An antibody Fv against a Bacillus AbrB/MazE/SpoVT family protein

The binder covered a surface of strands and connecting loops, with hydrophobic side chains among charged ones, on a Bacillus AbrB/MazE/SpoVT family DNA-binding domain-containing protein. All structures and outcomes here came from a prediction model's view of the interface, not from laboratory measurement.

Target sequence: MTIIKKIDKNGQITIPKDMLRELNFKDGLFVSVYRRQHLIIIEQKVNDAVSQCVLRNGRVSVPVELRYLLKIDNFTRLEVNVCLSTQKVFIKPLLQ

Starting Fv, numbered sequentially along each chain: VH: EVQLQQSGAELVRPGALVKLSCKASGFTSDDYSIHWVKQRPEQGLELIGWIILGNGKKIYDPKFQDKASITADTSSNTAYLQLSSLTSEDTAVYYCARDEDIELGYWGQGTTLTVSS VL: DIKMTQSPSSMSASLGESVTITCKASRDIAKILSWYQQKPWKSPKTLIYYADYLNDGVPSRFSGSGSGQDYSLTISSLESDDTATYYCLQGVGKIGTFGSGTKLELK

In silico complex, binder last:
Amino acid sequence: MTIIKKIDKNGQITIPKDMLRELNFKDGLFVSVYRRQHLIIIEQKVNDAVSQCVLRNGRVSVPVELRYLLKIDNFTRLEVNVCLSTQKVFIKPLLQ
Amino acid sequence: EVQLQQSGAELVRPGALVKLSCKASGFTSDDYSIHWVKQRPEQGLELIGWIILGNGKKIYDPKFQDKASITADTSSNTAYLQLSSLTSEDTAVYYCARDEDIELGYWGQGTTLTVSS
Amino acid sequence: DIKMTQSPSSMSASLGESVTITCKASRDIAKILSWYQQKPWKSPKTLIYYADYLNDGVPSRFSGSGSGQDYSLTISSLESDDTATYYCLQGVGKIGTFGSGTKLELK
Repeated sequence: MTIIKKIDKNGQITIPKDMLRELNFKDGLFVSVYRRQHLIIIEQKVNDAVSQCVLRNGRVSVPVELRYLLKIDNFTRLEVNVCLSTQKVFIKPLLQ
Repeated sequence: EVQLQQSGAELVRPGALVKLSCKASGFTSDDYSIHWVKQRPEQGLELIGWIILGNGKKIYDPKFQDKASITADTSSNTAYLQLSSLTSEDTAVYYCARDEDIELGYWGQGTTLTVSS
Repeated sequence: DIKMTQSPSSMSASLGESVTITCKASRDIAKILSWYQQKPWKSPKTLIYYADYLNDGVPSRFSGSGSGQDYSLTISSLESDDTATYYCLQGVGKIGTFGSGTKLELK
């Protein structure tokens, strides 16, 4: 279940297809991307039609503010996990 | 500020039906799930199921599929747990809890259900 | 269907000691695990989330660890206020599963 990813040049992270399938997250889904301590959390936005974050081609933009706060660059290894019981994706920067 | 207020204690006879409520207040959106948890006297915690308040998507533990019915009223931010064909095994405290990311971060006070002949 | 095996079921320890409670999952749950404290007649309270993150307001003498299938909660420098029942919860499945609980009593 745990997958290691990196941020691409455009500040996006690719969510594994198997995780998207288990969550039933479809292309075009509006998402919220936020921080809790050293975790980035991605969740579905159900009741907000105006969202700057969209899941597209399996990718989600990670806001610049979060990348700055968590010291994430293109070389940072990111641990990606899914919590099906709360329907959320968790991204943990691996610090070294 | 964030509160889950549950309905009052219930004393019912075997075979009856009961509907417990859990009203959420102080939340800024309705994109969250409410989980129902059963705790029999001096026993552990069991998840019954959950519902997403905003769209009504729900999942039950198979063990409770024929016992429990979870519903929600989005206009009042209230989730309901209906229990049918009550037996002494249903005597328990029933909690509602709201997810906070990975964990059940907000809990109601619990509703005591006593099934007595 | 993910089974959680929590041990011990109960324990006694003295003030100031350190104790460890374990949860073993029937499969890899990838740190999607939380720990709860429940005092008599009270609702559960979150201690630890994502296996090892301390929840706000929880004393630092509580710590979590683990990965894969094996997880633990450690309580150092036990205080009388730590008398409670402790539960783990996995979130990898569509429906979460609690461990059976560990009742901690101070001698």

The starting design was the first reference, and each trial modified the reference, the best design up to then.

The first trial combined light-chain Ala30Leu and Lys94Leu. Ala30 in CDR-L1 had hydrogen-bonded through its backbone to target Asn81, and Lys94 in CDR-L3 had rested against target Leu84. The predicted effect on binding was strongly detrimental. No reliable pose emerged, leaving the cause unexplained.

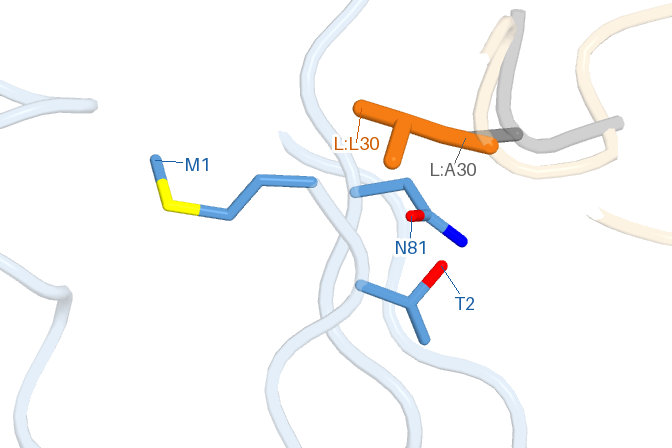
Light-chain Ala30Leu near target Asn81, with the old side chain gray, the new one orange and target residues blue. Each close-up shows one of several predicted models, with close polar atoms joined by dashes; the text follows the consensus of the predictions, so the two can differ.

Next came light-chain Tyr50Ile and Gly96Asn. Tyr50 in CDR-L2 had covered target Leu39, Phe90 and Lys92 and hydrogen-bonded to Glu79 and Asn81, while Gly96 only grazed target Ser85. With both included, the binder was expected to fall far below the reference. Its placement was uncertain, but isoleucine plausibly could not replace a broad aromatic ring.

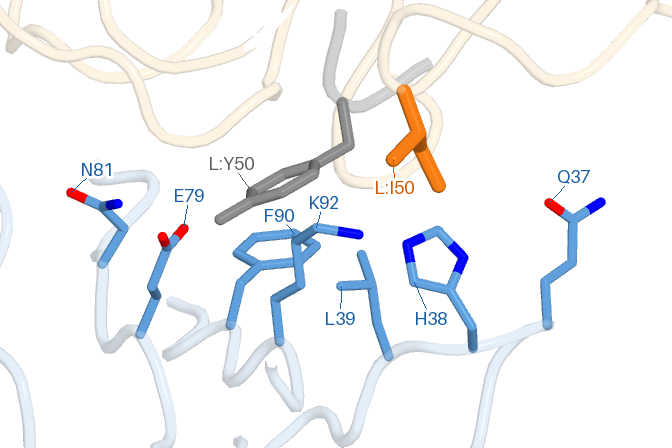
Light-chain Tyr50Ile with target Leu39, Glu79, Asn81, Phe90 and Lys92.

Light-chain Ala30Leu was then paired with Tyr50Pro, revisiting the contacts with target Asn81 and the patch around Phe90. This mutant was predicted to bind much less avidly and could not be placed reliably. Proline may have distorted CDR-L2 besides removing the ring, although Ala30Leu could also have been responsible.

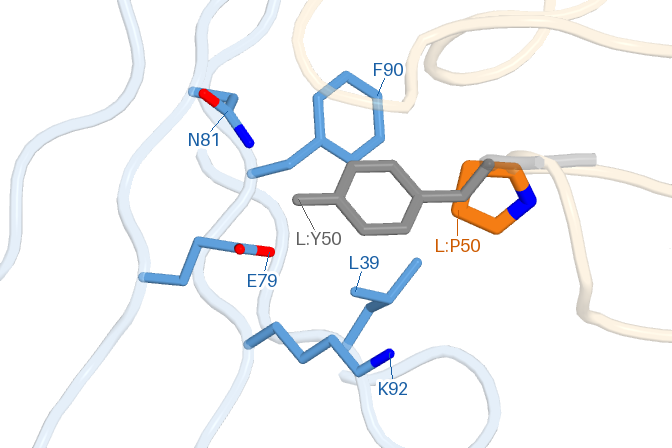
Light-chain Tyr50Pro, laid onto the earlier design's pose, with target Leu39, Asn81 and Phe90.

Heavy-chain Asn55Trp accompanied light-chain Tyr49Gln. Asn55 had made no lasting contact, whereas the framework residue Tyr49 had hydrogen-bonded to target Arg36 and Gln37 and leaned on Arg36 and Leu39. In the model, the pair appeared to compromise binding severely. The pose was unresolved, perhaps because glutamine offered Arg36 no aromatic face.

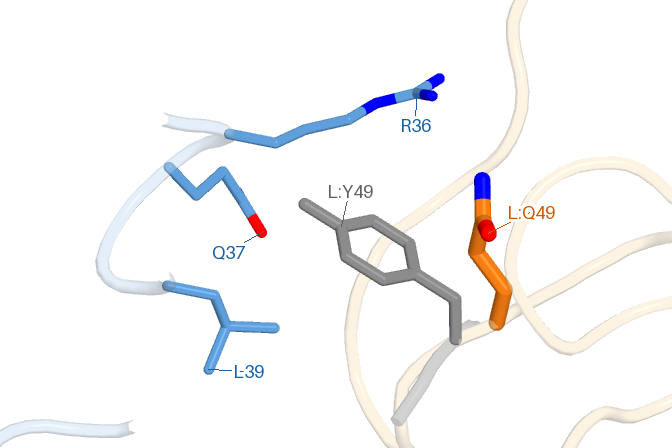
Light-chain Tyr49Gln with target Arg36, Gln37 and Leu39.

Heavy-chain Asp99Thr and light-chain Ile32Val were examined together. Asp99 in CDR-H3 had touched target Thr86 and formed a salt bridge with Lys88, and Ile32 had lain against target Asn81, Val82 and Cys83. Predicted binding was essentially unaffected. Thr99 kept only Thr86 and Val32 only Cys83, while heavy-chain Trp50 reached target Ser85. The salt bridge therefore seemed dispensable here.

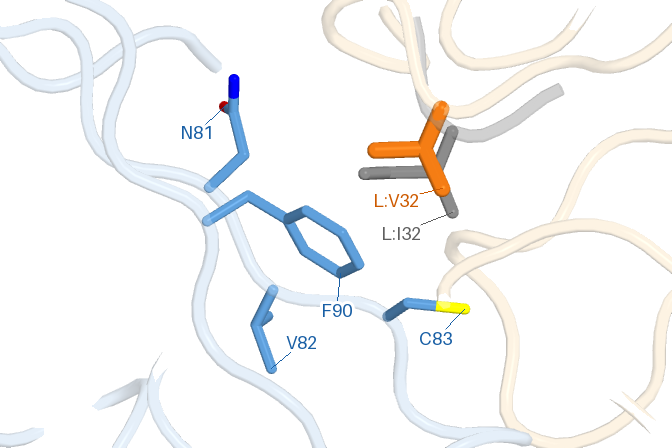
Light-chain Ile32Val with target Asn81, Val82, Cys83 and Phe90.

Light-chain Ile32Val, beside target Asn81 to Cys83, returned with light-chain Gly91Leu. Gly91 in CDR-L3 had made backbone hydrogen bonds with target Leu84 and Ser85. Modelled engagement intensified greatly, and this variant became the reference. Leu91 still bonded to Ser85 and now also pressed against it, Val32 met target Phe90, and heavy-chain Trp50 and Lys57 settled against target Gln87. Leucine probably filled space that glycine had left empty, though valine may have helped make room.

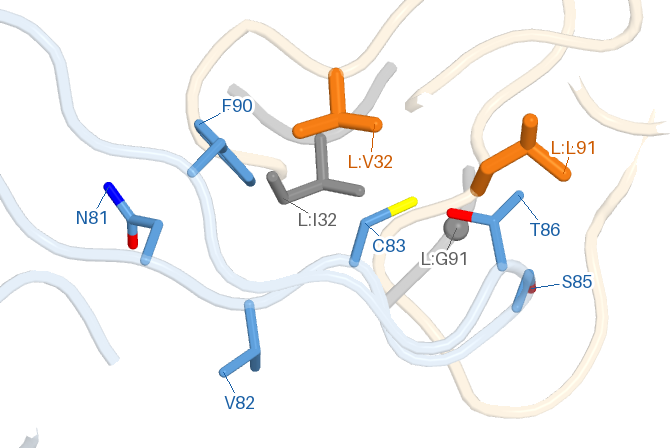
Light-chain Gly91Leu and Ile32Val with target Cys83, Ser85, Thr86 and Phe90.

Light-chain Tyr49Gln and Gly96Asn followed. Tyr49 had lain against and hydrogen-bonded to target Arg36 and Gln37, and the Gly96 backbone had bonded to target Ser85. The computed effect on binding was detrimental. Asn96 bonded to Ser85, but Gln49 lost hold of the target and the pose shifted, again suggesting a need for the ring.

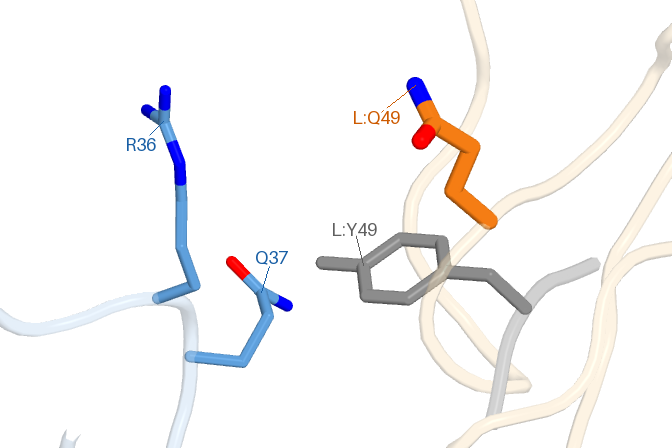
Light-chain Tyr49Gln with target Arg36 and Gln37.

The next trial joined heavy-chain Ser33Asn and Asp99Glu. Ser33 in CDR-H1 had brushed target Ser85 and Thr86, while Asp99 contacted Thr86 and Lys88. With these substitutions, the binder was expected to underperform the reference. Asn33 bonded to the Ser85 backbone and Glu99 kept the salt bridge, but its longer side chain approached target Glu43, possibly adding repulsion.

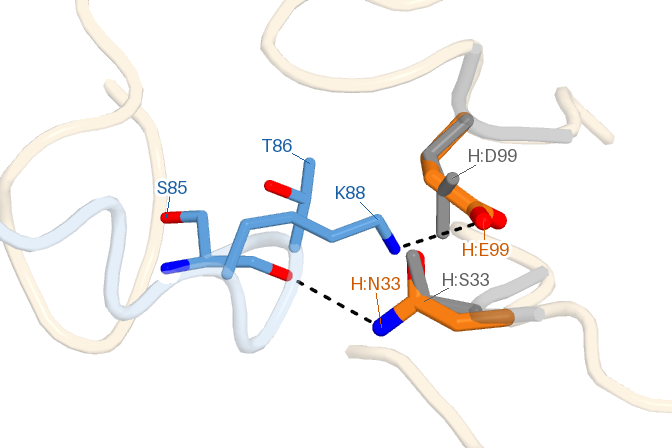
Heavy-chain Asp99Glu and Ser33Asn with target Ser85, Thr86 and Lys88.

Heavy-chain Glu100Asp was combined with light-chain Leu91Gly. Glu100 in CDR-H3 had held target Arg36 through packing, a salt bridge and a backbone hydrogen bond, and Leu91 had fitted against target Ser85. The mutant was predicted to bind far less avidly. Both positions kept polar contacts but lost their packing. This supported a role for leucine's bulk without isolating it.

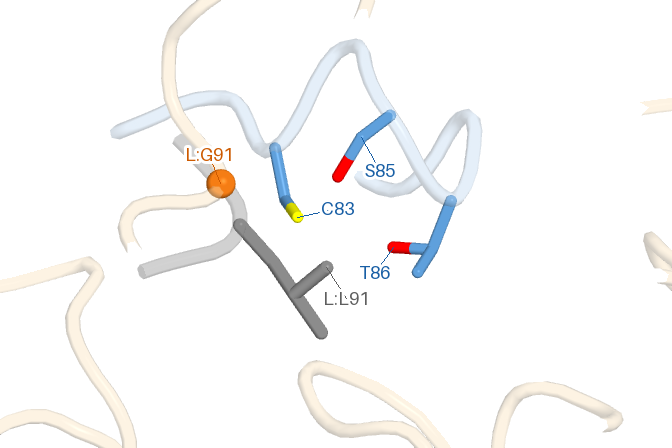
Light-chain Leu91Gly with target Cys83, Ser85 and Thr86.

Heavy-chain Asp30Arg came with heavy-chain Trp50Tyr. Asp30 in CDR-H1 had lacked a persistent partner, and Trp50 in CDR-H2 had spanned target Ser85 and Gln87. The pair appeared to compromise modelled binding. Arg30 reached target Tyr34 and Glu43, but Tyr50 touched only Ser85, and heavy-chain Lys57 also let go of Gln87. Uncovering Gln87 may have outweighed the gains.

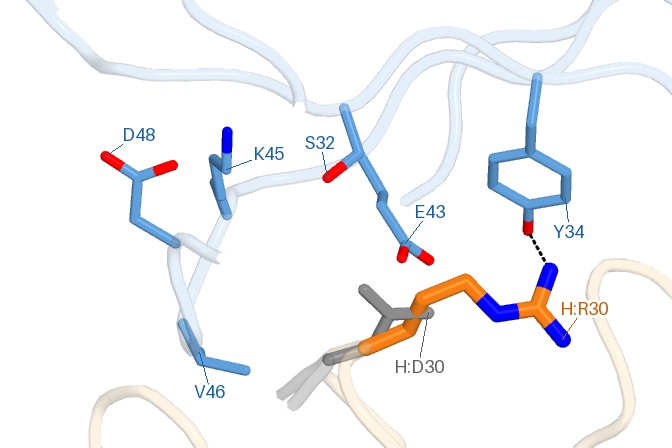
Heavy-chain Asp30Arg with target Tyr34 and Glu43.

Light-chain Tyr53Trp and Leu91Tyr were examined next. Tyr53 in CDR-L2 had rested on target Gln37 and Leu39, and Leu91 on target Ser85. Predicted binding was sharply diminished. No dependable pose was found, so crowding by either larger side chain remained a guess.

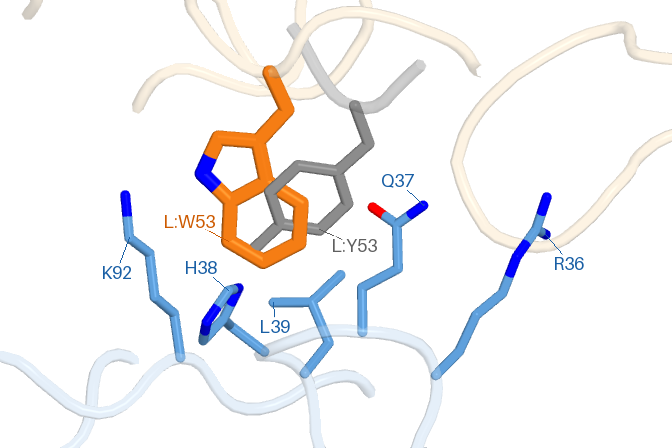
Light-chain Tyr53Trp with target Gln37, His38 and Leu39.

Heavy-chain Asp101Val was tested with light-chain Leu91His. Asp101 in CDR-H3 had formed a salt bridge with target Arg36, hydrogen-bonded to Tyr34 and Thr86, and touched Ile41, while Leu91 sat against Ser85. Computed engagement waned steeply. Val101 still touched Arg36 and Ile41 but lost those polar bonds, and His91 lay against target Cys83 instead. Either the missing charge or a poorly fitting polar ring could have been the cause.

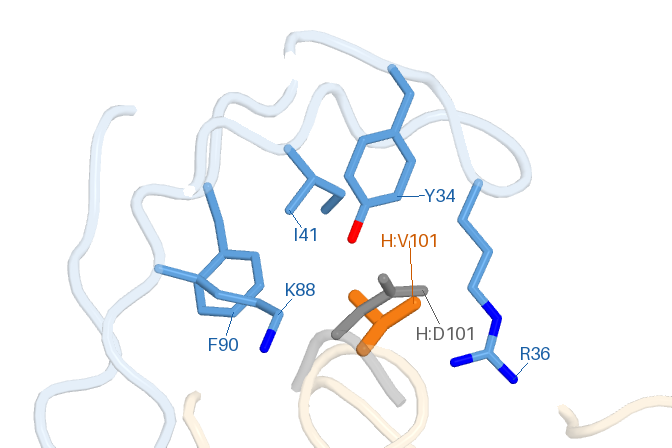
Heavy-chain Asp101Val with target Tyr34, Arg36, Ile41 and Lys88.

Light-chain Tyr49Phe and Val92Leu came next. Tyr49 had offered its ring and hydrogen bonds to target Arg36 and Gln37, and Val92 in CDR-L3 had bonded backbone to backbone with target Leu84. The predicted effect on binding was favorable, and both were carried forward. Phe49 kept the packing without hydrogen bonds, suggesting that the ring mattered more than the hydroxyl. Leu92 kept the backbone bond, while light-chain Leu54 bonded to target Gln37 and light-chain Lys94 met Leu84.

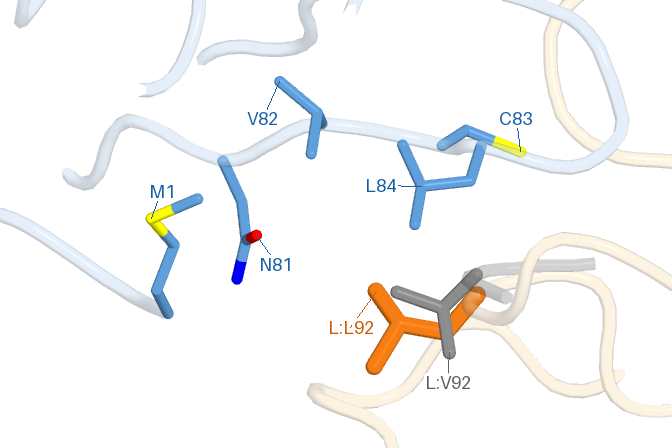
Light-chain Val92Leu with target Val82, Cys83 and Leu84.

Heavy-chain Asp30Thr was paired with heavy-chain Glu100Lys. Asp30 had remained without a partner, and Glu100 had held target Arg36, partly through a salt bridge. With both included, the binder was expected to outbind the reference, which it replaced. Thr30 touched and hydrogen-bonded to target Glu43, which aspartate would tend to repel. Lys100 kept the packing and backbone bond to Arg36 despite their like charges, so reach may have mattered more than charge there.

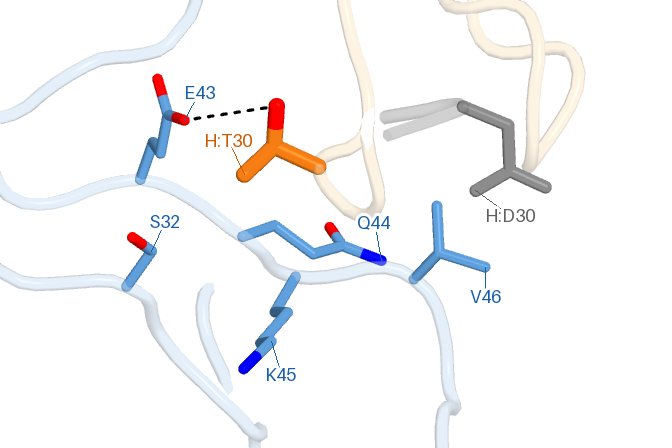
Heavy-chain Asp30Thr, with the old binder laid onto the new pose, near target Glu43, Gln44 and Lys45.

Heavy-chain Ser29Phe accompanied light-chain Phe49Tyr. Ser29 in CDR-H1 had bonded backbone to backbone with target Val46, and Phe49 had lain against target Arg36 and Gln37. This mutant was predicted to bind less avidly. Tyr49 regained its hydrogen bonds, but Phe29 lost contact and heavy-chain Lys57 left target Gln87. The bulky ring at 29 may have displaced CDR-H1, though the restored hydroxyl could have contributed.

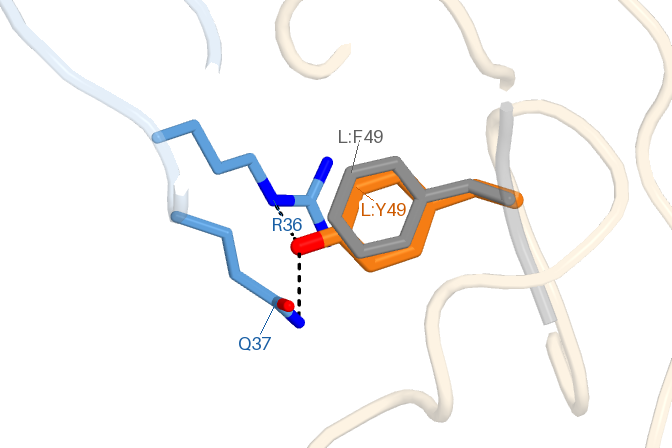
Light-chain Phe49Tyr with target Arg36 and Gln37.

Light-chain Leu91Met was combined with light-chain Gly93Phe. Both old residues had made backbone hydrogen bonds to target Ser85, with Leu91 also packing there. In the model, the pair appeared neutral, and the reference stayed. Met91 lay against target Ser85 and Thr86, while Phe93 kept the backbone bonds and added no packing. Flexible methionine seemed able to stand in for leucine.

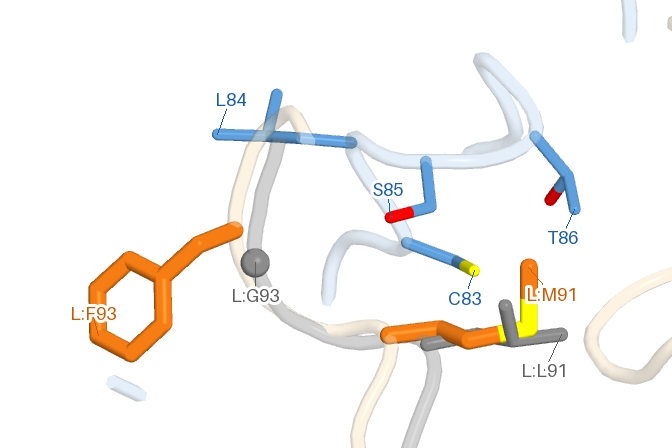
Light-chain Leu91Met and Gly93Phe with target Leu84, Ser85 and Thr86.

The best design overall carried heavy-chain Asp30Thr and Glu100Lys with light-chain Ile32Val, Tyr49Phe, Gly91Leu and Val92Leu. Its interface was confidently modelled, and it was predicted to bind far better than the starting Fv.

Final sequence: VH: EVQLQQSGAELVRPGALVKLSCKASGFTSTDYSIHWVKQRPEQGLELIGWIILGNGKKIYDPKFQDKASITADTSSNTAYLQLSSLTSEDTAVYYCARDKDIELGYWGQGTTLTVSS VL: DIKMTQSPSSMSASLGESVTITCKASRDIAKVLSWYQQKPWKSPKTLIFYADYLNDGVPSRFSGSGSGQDYSLTISSLESDDTATYYCLQLLGKIGTFGSGTKLELK

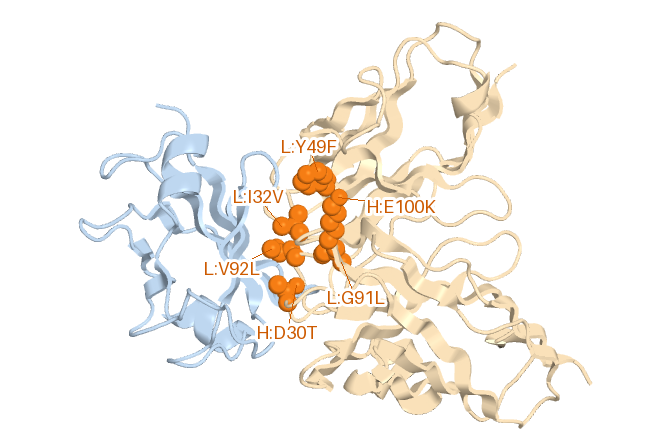
The final complex, with the target pale blue, the binder pale orange and side chains differing from the start as orange spheres.

Because substitutions came in pairs, preferences at single positions remained inferences. At the target loop from Leu84 to Gln87, the predictions favored CDR-L3 backbone hydrogen bonds, leucine or methionine at light-chain 91, and heavy-chain Trp50 and Lys57 against Gln87. Around target Arg36 to Leu39 and Phe90, they favored aromatic rings at light-chain 49, 50 and 53, with no hydroxyl needed at 49. Target Arg36 suited an acidic heavy-chain 101 and a long side chain of either charge at heavy-chain 100. Near target Glu43 and Val46, small neutral hydroxyl residues suited heavy-chain 29 and 30.

The predictions disfavored variants that removed the rings at light-chain 49 or 50, enlarged light-chain 30 or 53, placed glycine or a ring at light-chain 91, or lengthened the acid at heavy-chain 99 toward target Glu43.